# Fitting a minibinder to a helical face of Csm2

How does a small protein grip a surface where arginines crowd around leucines and a tyrosine? Charged groups are costly to take out of water, while nonpolar ones favor burial, and this site mixes the two. The target is the CRISPR system Cms protein Csm2 from Tepidiforma, and the design is a 77-residue minibinder.

Target sequence: MTQFQRPGQGGYQGNRRPPEQQGRAAAVDATRYASEAERIIVRDDVEALIGLAERLATSGATRTSVRRLYGEARRIDFLLDQDPQRALRRARLLEPRLNYQVKRDEKLRDLGAVLAAMVQQVGKAQNEDEGKARYRRLTDFFEAVVAYLPEK

Starting binder: GPTYDLSKLSPDSRDDAIYMAEFYRDEDDDPDRRADYAEIARALKEDEPGSVPADAVNALAEMLAELGVDDVVKEAQ

The two are predicted to dock like this:
């Protein structure tokens, strides 16, 4: 993998770099949890939702990092009724955001992979109403993760 | 290398660029990049994209390309 560098043509070229890059390497492997995401997001499997949320809440991610991600998921959920097209566009952008955050916090690896897989299922919805329903299941999952976080 | 012009963005891509710039403004480790992303977000929200230094625009575009948000990058070229 190589580090990108801009030519030194302006005053800001210097050593400003994107975060660690591995060419096309994705920090988040959404395929790892694809079947669970389908069960939860597409087939509305509440038992799968609860079981996965319990496991991820103990995966080592910090309370602060999880709550930051959850806060954004909730902001999109709030927008969903008012401007569903805009909300669903923003939901798709959660995947690149997850990639960025997992590259910088390895403890988010499993949670990020699950959430990316769920975001992909939201994006595969064939109409707006299904997209809204799938996104609500994503936020239900995330709320369950937060509920199971250790209380320290 | 490539040059980018944020005034070329469609309304949807402009909204996406604001969203990602605000994310990097809040999350990037480098304070200089955070300031650049804050200025990009501000300028796009206030309909002043030409006020952003070209190097800051290029840094955002390179970041977006790295993370696979290619549609916004392509529109700005």
């Amino acid at each position: 993998m190589t580090q990108f560098q801009r030519p030194g043509q302006g005053g800001y070229q210097g050593n400003r770099r994107p975060p660690e890059q591995q060419g096309r390497a994705a920090a988040v492997d959404a395929t790892r949890y694809a079947s669970e995401a389908e069960r939860i997001i597409v087939r509305d499997d509440v038992e799968a939702l609860i079981g996965l949320a319990e496991r991820l809440a103990t995966s080592g991610a910090t309370r602060t990092s999880v709550r930051r991600l959850y806060g954004e998921a909730r902001r999109i959920d709030f927008l969903l009724d008012q401007d569903p097209q805009r909300a669903l566009r923003r939901a798709r952008l959660l995947e690149p955001r997850l990639n960025y955050q997992v590259k910088r916090d390895e403890k988010l690896r499993d949670l990020g992979a699950v959430l990316a897989a769920m975001v992909q299922q939201v994006g595969k919805a064939q109409n707006e109403d299904e997209g809204k329903a799938r996104y609500r299941r994503l936020t239900d999952f995330f709320e369950a993760v937060v509920a199971y976080l250790p209380e320290k | 290398g490539p040059t980018y012009d944020l005034s070329k963005l469609s309304p949807d891509s402009r909204d996406d660029a604001i969203y990602m710039a605000e994310f990097y403004r809040d999350e990037d480790d480098d304070p200089d990049r955070r300031a650049d992303y804050a200025e990009i977000a501000r300028a796009l929200k206030e309909d002043e994209p030409g006020s952003v230094p070209a190097d800051a625009v290029n840094a955002l575009a390179e970041m977006l390309a790295e993370l696979g948000v290619d549609d916004v990058v392509k529109e700005a070229q």

Every structure and binding effect here comes from computation, and none is measured. Each step makes replacements in the baseline, the best design so far. Target residues are marked as such; all others belong to the binder.

## The two ends of the first helix

Y24 rests against target Y100, while E62 in the third helix has no steady partner. Does Y24I+E62V give the target a stronger predicted partner than the baseline? No, a weaker one. I24 still meets target Y100, but the binder shifts and F23 leaves target Q101, so the cost may lie in neighboring packing.

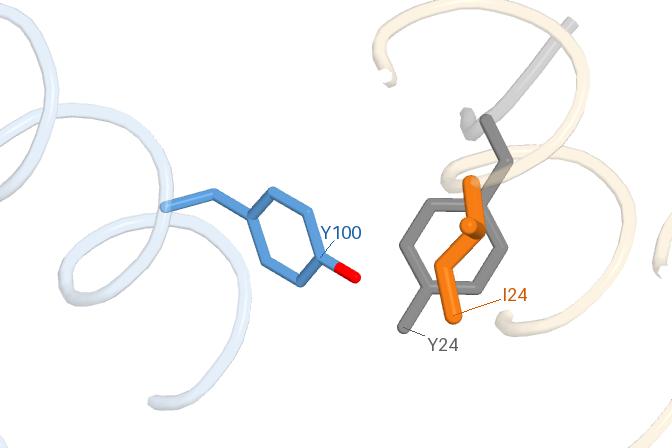
Y24I beside target Y100, with the old side chain gray, the new one orange and target residues blue. In every panel, a dashed line is a polar contact in that particular model; the text follows the consensus of the predictions, so the two can differ.

D12 holds target R89 through packing, a salt bridge and a backbone hydrogen bond; D36 grazes target R16. If the baseline acquires D12S+D36H, which way does modelled binding move? Downward, most likely. In a shifted pose, S12 keeps only the packing, and H36 meets target Y12. Either replacement could be responsible.

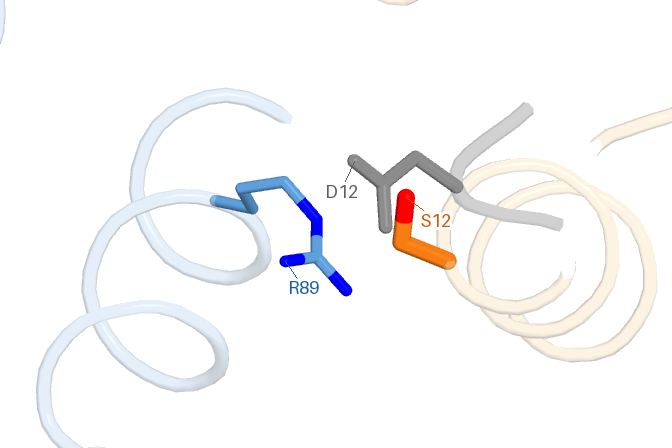
D12S next to target R89.

## The central tyrosine and the surrounding acids

Y19, midway along the first helix, lies against target E72, R90, L93 and R97, and hydrogen-bonds to target E72 and R97. D32 in the second helix touches target R16. Does Y19D+D32E give better predicted affinity? No, far poorer, and no reliable pose emerges. Aspartate probably cannot fill the ring's space and may repel target E72.

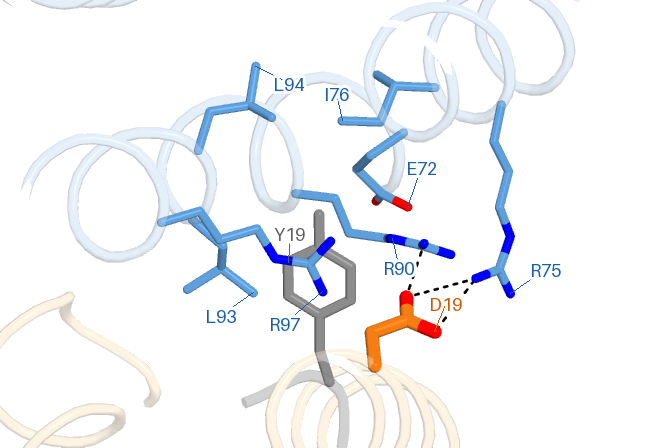
Y19D among target E72, R90, L93 and R97.

E27, at the end of the first helix, forms a salt bridge with target R68, and D32 leans on target R16. Is E27I+D32Y expected to bind less or more avidly? Much less avidly, with its placement uncertain. Removing two acids plausibly weakens attraction to this arginine-rich surface.

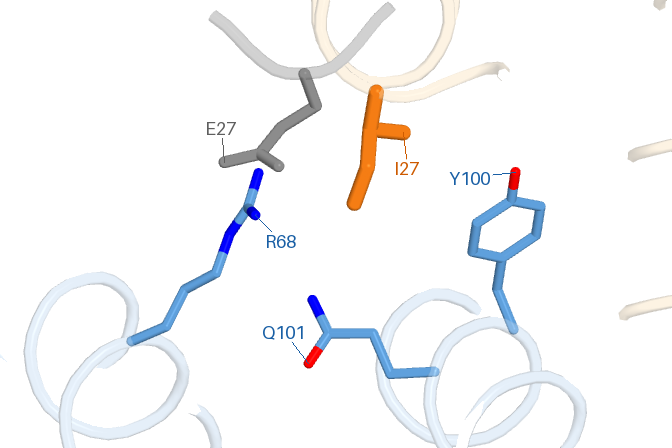
E27I with target R68, Y100 and Q101.

D16 pairs with target R89 and rests on target L93, which Y19 also covers. Does D16G+Y19R reduce computed binding? Yes, sharply, leaving no trustworthy pose. Glycine tends to loosen helices, and arginine would bring positive charge close to target R90 and R97.

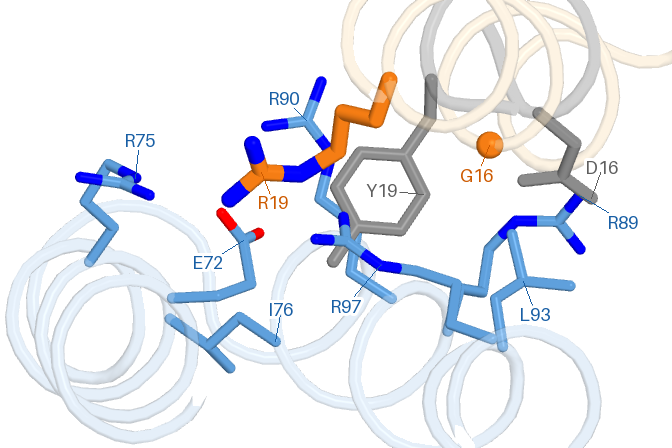
D16G+Y19R overlaid on the baseline pose, near target R89, R90, L93 and R97.

D15 bridges target R86 and R90, while E27 pairs with target R68. In which direction does D15E+E27L shift predicted affinity? Steeply downward, and the binding geometry is unresolved. Leucine cannot form a salt bridge, and glutamate, though still acidic, may have the wrong reach at position 15.

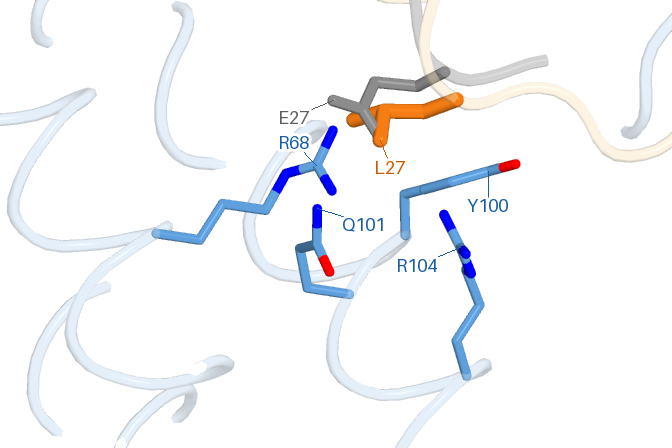
E27L with target R68, Y100, Q101 and R104.

D16 and Y19 make polar links to target R89 and R97, respectively. Does D16Q+Y19I make a stronger modelled partner? No, a far weaker one, with no dependable placement. Glutamine lacks the charge, and isoleucine lacks both ring and hydroxyl; either loss could matter.

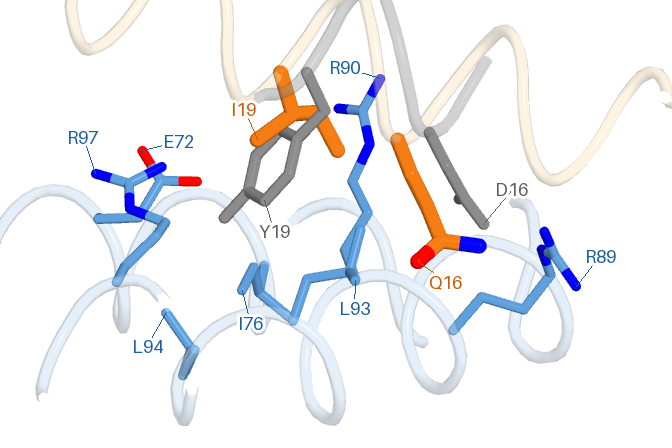
D16Q+Y19I overlaid on the baseline pose, near target E72, R89, L93 and R97.

D16 faces target R89, and D32 touches target R16. Supposing the baseline gains D16M+D32E, where does predicted binding go? Far downward, with no clear pose. Methionine might cover target L93, but it offers the neighboring arginine no countercharge.

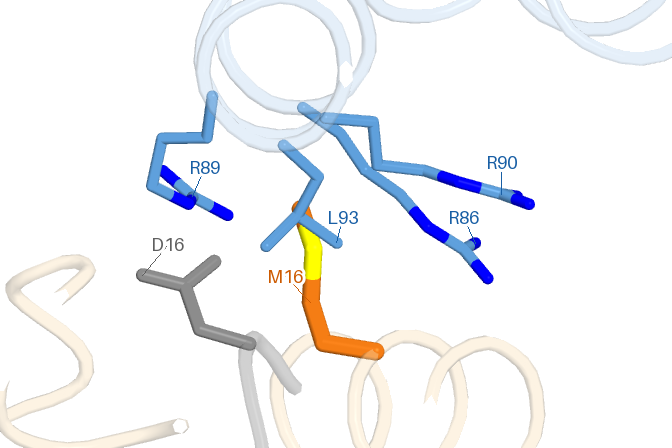
D16M among target R86, R89, R90 and L93.

E27 pairs with target R68, whereas E62 has no lasting contact. Does E27L+E62D improve expected affinity? No, affinity is much poorer and the pose uncertain. Because E62D is conservative, and each variant with a nonpolar residue at 27 fares badly, the missing salt bridge is the likelier cause.

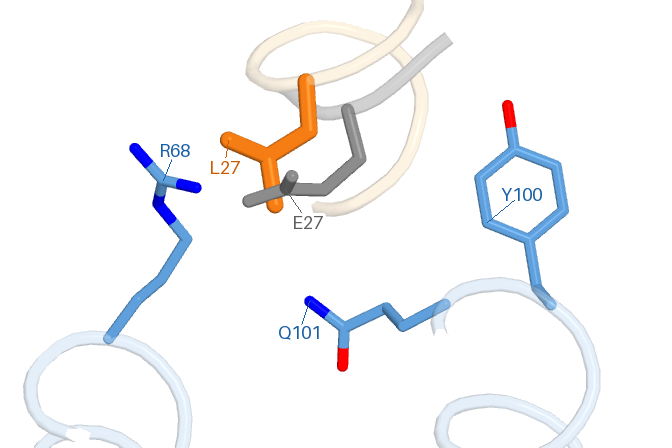
E27L overlaid on the baseline pose, beside target R68, Y100 and Q101.

D15 engages target R86 and R90, and D55 in the third helix brushes target Q13. Is D15F+D55E predicted to bind less or more avidly? Far less avidly, and it cannot be placed reliably. Phenylalanine would leave both arginines without their shared acid, though D55E may contribute too.

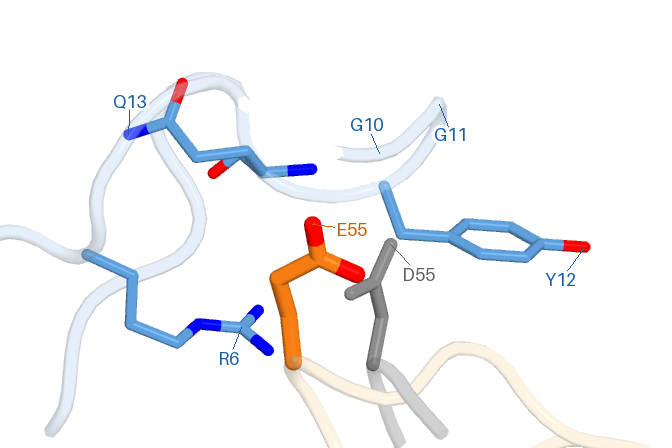
D55E overlaid on the baseline pose, near target R6, Y12 and Q13.

D16 contacts target R89 and L93, while E66 skims target E20. Does D16I+E66T reduce modelled binding? Yes, greatly. In a shifted pose, I16 touches both former partners without the salt bridge, T66 has no steady contact, and E27 reaches target Y100. This suggests that packing cannot substitute for charge at position 16.

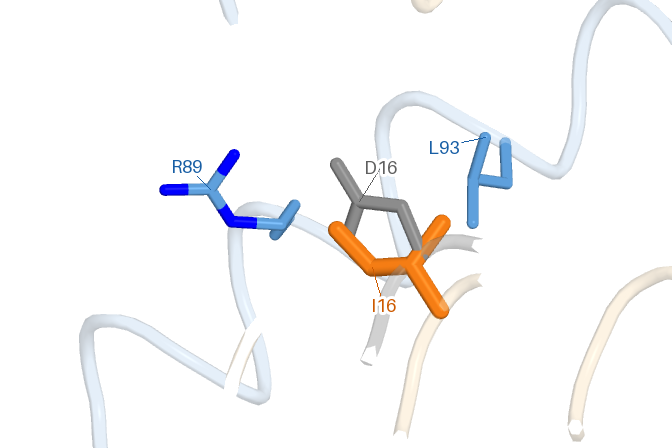
D16I against target R89 and L93.

D16 pairs with target R89, and the loop residue D30 grazes target R16. Which way does D16Y+D30P move computed affinity? Sharply downward, with no credible pose. Tyrosine trades charge for bulk, and proline may distort the loop.

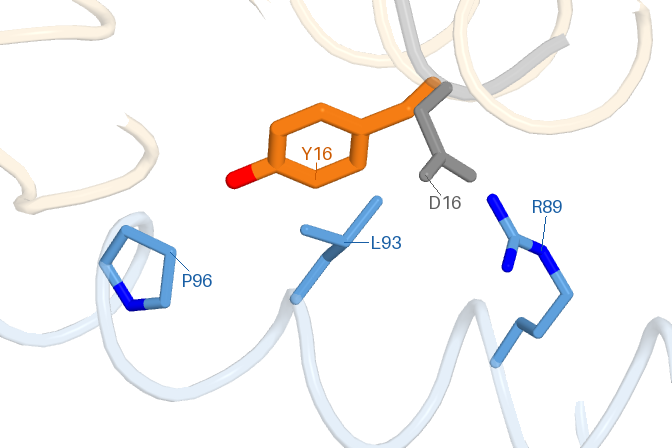
D16Y overlaid on the baseline pose, near target R89, L93 and P96.

## The aromatic and nonpolar contacts

F23 lies across target R97, Y100 and Q101, two helical turns from the bridge between D16 and target R89. Does D16I+F23D offer a stronger predicted partner? No, a much weaker one, whose position is unresolved. Losing the ring probably costs packing, but D16I already appears in a large drop, so the share due to F23D is unknown.

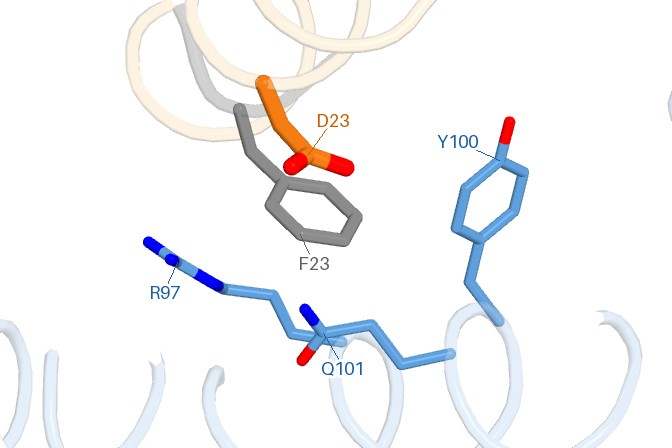
F23D overlaid on the baseline pose, beside target R97, Y100 and Q101.

Y19 hydrogen-bonds to target E72 and R97; E62 has no regular partner. If the baseline takes on Y19N+E62Y, where does expected binding move? Downward, though less than with the earlier Y19 variants. The pose shifts, and Y62 brushes target K103. N19 loses target E72 but still touches target R90 and L93 and hydrogen-bonds to target R97. A neutral amide may preserve part of the tyrosine's role.

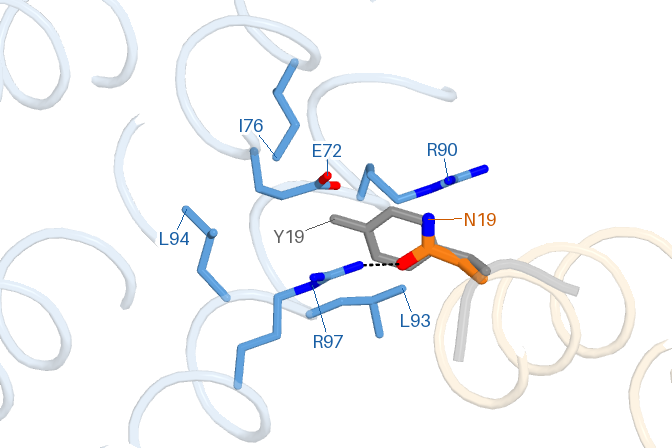
Y19N among target E72, R90, L93 and R97.

Y19 spans target E72 and R97, while Y24 meets target Y100. Does Y19E+Y24W give better computed affinity? No, far poorer, without a dependable pose. Glutamate may repel target E72, and the effect of the larger tryptophan cannot be separated from that.

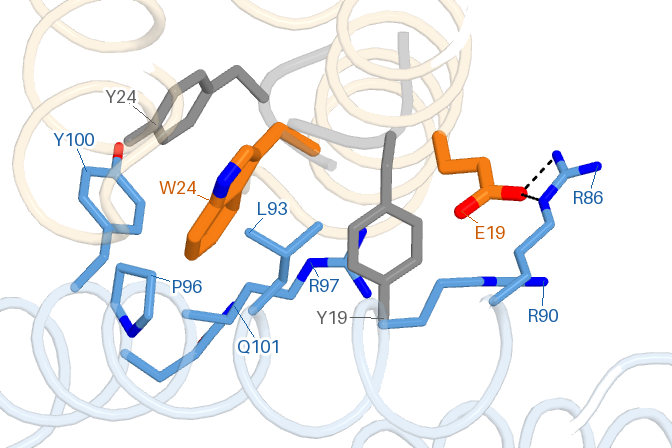
Y19E+Y24W with target R90, L93, R97 and Y100.

M20 nestles against target L93, P96 and R97; A59 has no steady contact. Is M20T+A59V modelled to bind less or more avidly? Less avidly. T20 hydrogen-bonds to target R97, and E66 reaches target P96 as the binder shifts. However, Y19 loses its hydrogen bond to target R97, and F23 leaves target Y100 and Q101. The new contacts apparently do not repay these losses and methionine's packing.

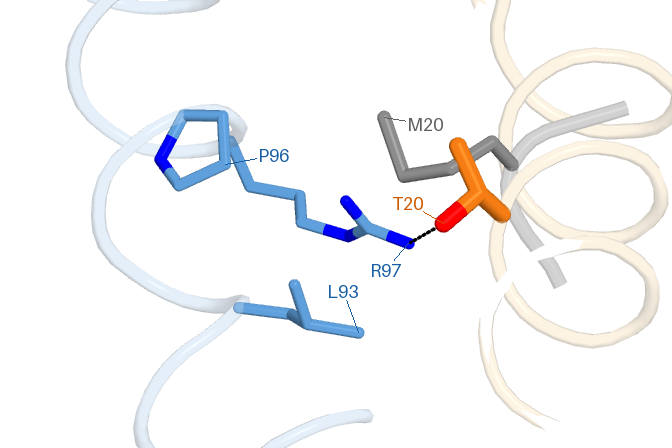
M20T beside target L93, P96 and R97.

Y24 rests on target Y100, and E66 lightly touches target E20. Does Y24F+E66Y reduce predicted binding? Yes, it does. In a shifted pose, F24 meets target R97 and Y100, and Y66 meets target T2 and P96, while F23 loses target Q101. Added contacts need not mean a better fit, and these do not clearly explain the decline.

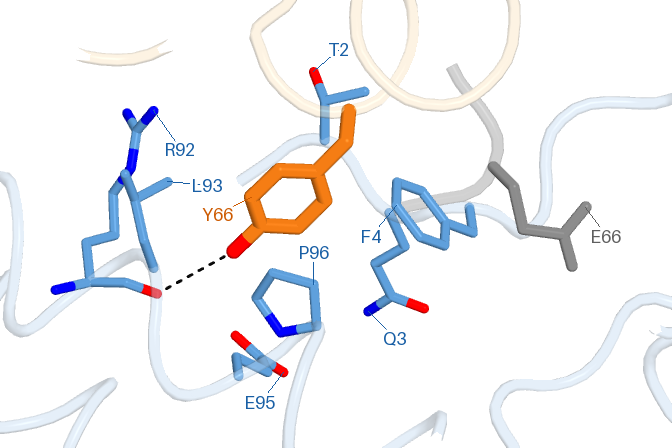
E66Y near target T2 and P96, with the old binder overlaid on the new pose.

## The rim and the binder's loops

D12 has a salt bridge and a backbone hydrogen bond to target R89; G50 sits in a loop without a steady partner. In which direction does D12E+G50E shift predicted affinity? Upward, and both replacements enter the baseline. The pose shifts: E12 only packs against target R89, E50 makes no lasting contact, and E66 meets target P96. The contacts do not readily explain the gain, although extra negative charge may suit this basic site.

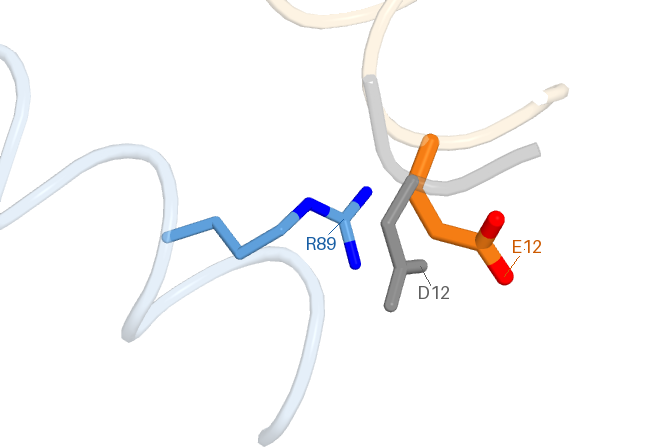
D12E next to target R89.

In this baseline, Y24 still touches target Y100, and the loop residue G68 has no regular contact. Does Y24L+G68K give the target a stronger predicted partner? Yes, a stronger one, and both replacements are kept. L24 stays against target Y100 and K68 finds no steady partner, but the binder adopts a different pose. Leucine suits helices better than isoleucine and may let the surfaces settle differently, yet replacing the flexible glycine could matter as much.

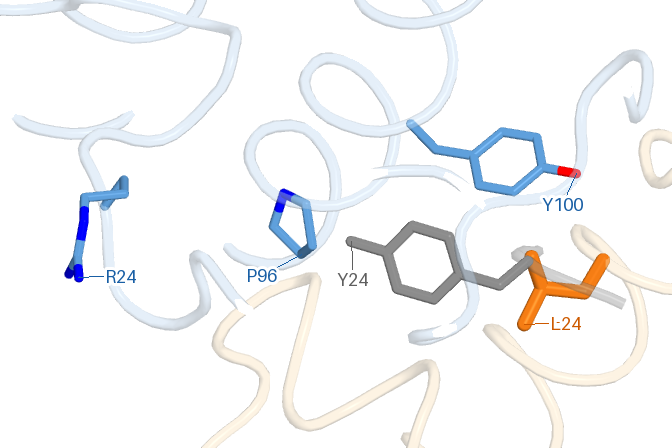
Y24L with target R24, P96 and Y100.

## The whole interface

The best design carries D12E+Y24L+G50E+G68K and is predicted to bind far better than the starting design, with a confidently modelled interface.

Final binder: GPTYDLSKLSPESRDDAIYMAEFLRDEDDDPDRRADYAEIARALKEDEPESVPADAVNALAEMLAELKVDDVVKEAQ

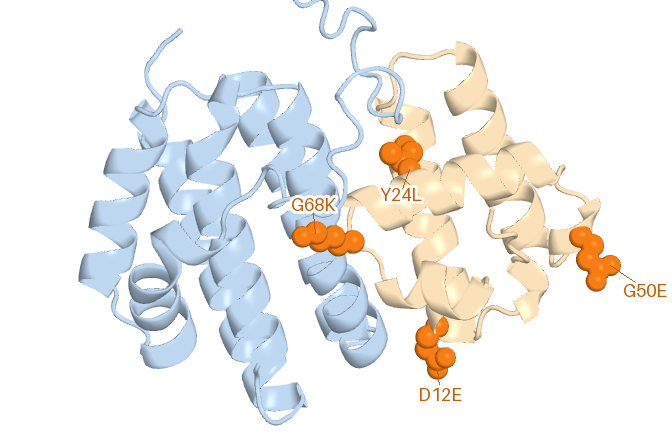
The final complex, with the target pale blue, the binder pale orange and side chains that differ from the start as orange spheres.

What does this target want from a binder? Because the replacements come in pairs, preferences at single positions remain inferences. The predictions favor a first helix with acids facing the arginines: D15 for target R86 and R90, D16 for target R89, and E27 for target R68. Between them, they favor Y19, whose ring supplies packing while it hydrogen-bonds to target E72 and R97, along with nonpolar M20 against target R97 and aromatic F23 across target R97, Y100 and Q101.

The rim appears more adaptable, accepting glutamate at 12 without a salt bridge and leucine at 24. In the final model, L24, M63 and L67 gather around target Y100, and D28 hydrogen-bonds to it. Nearby, V69 covers target P96 and E66 forms a salt bridge with target K103.

The predictions disfavor neutralizing positions 15, 16 or 27, replacing Y19, and putting small polar side chains at 20 or 23. Even lengthening D15 to glutamate has no support here. They favor preserving this acidic and aromatic core while varying the rim and loops.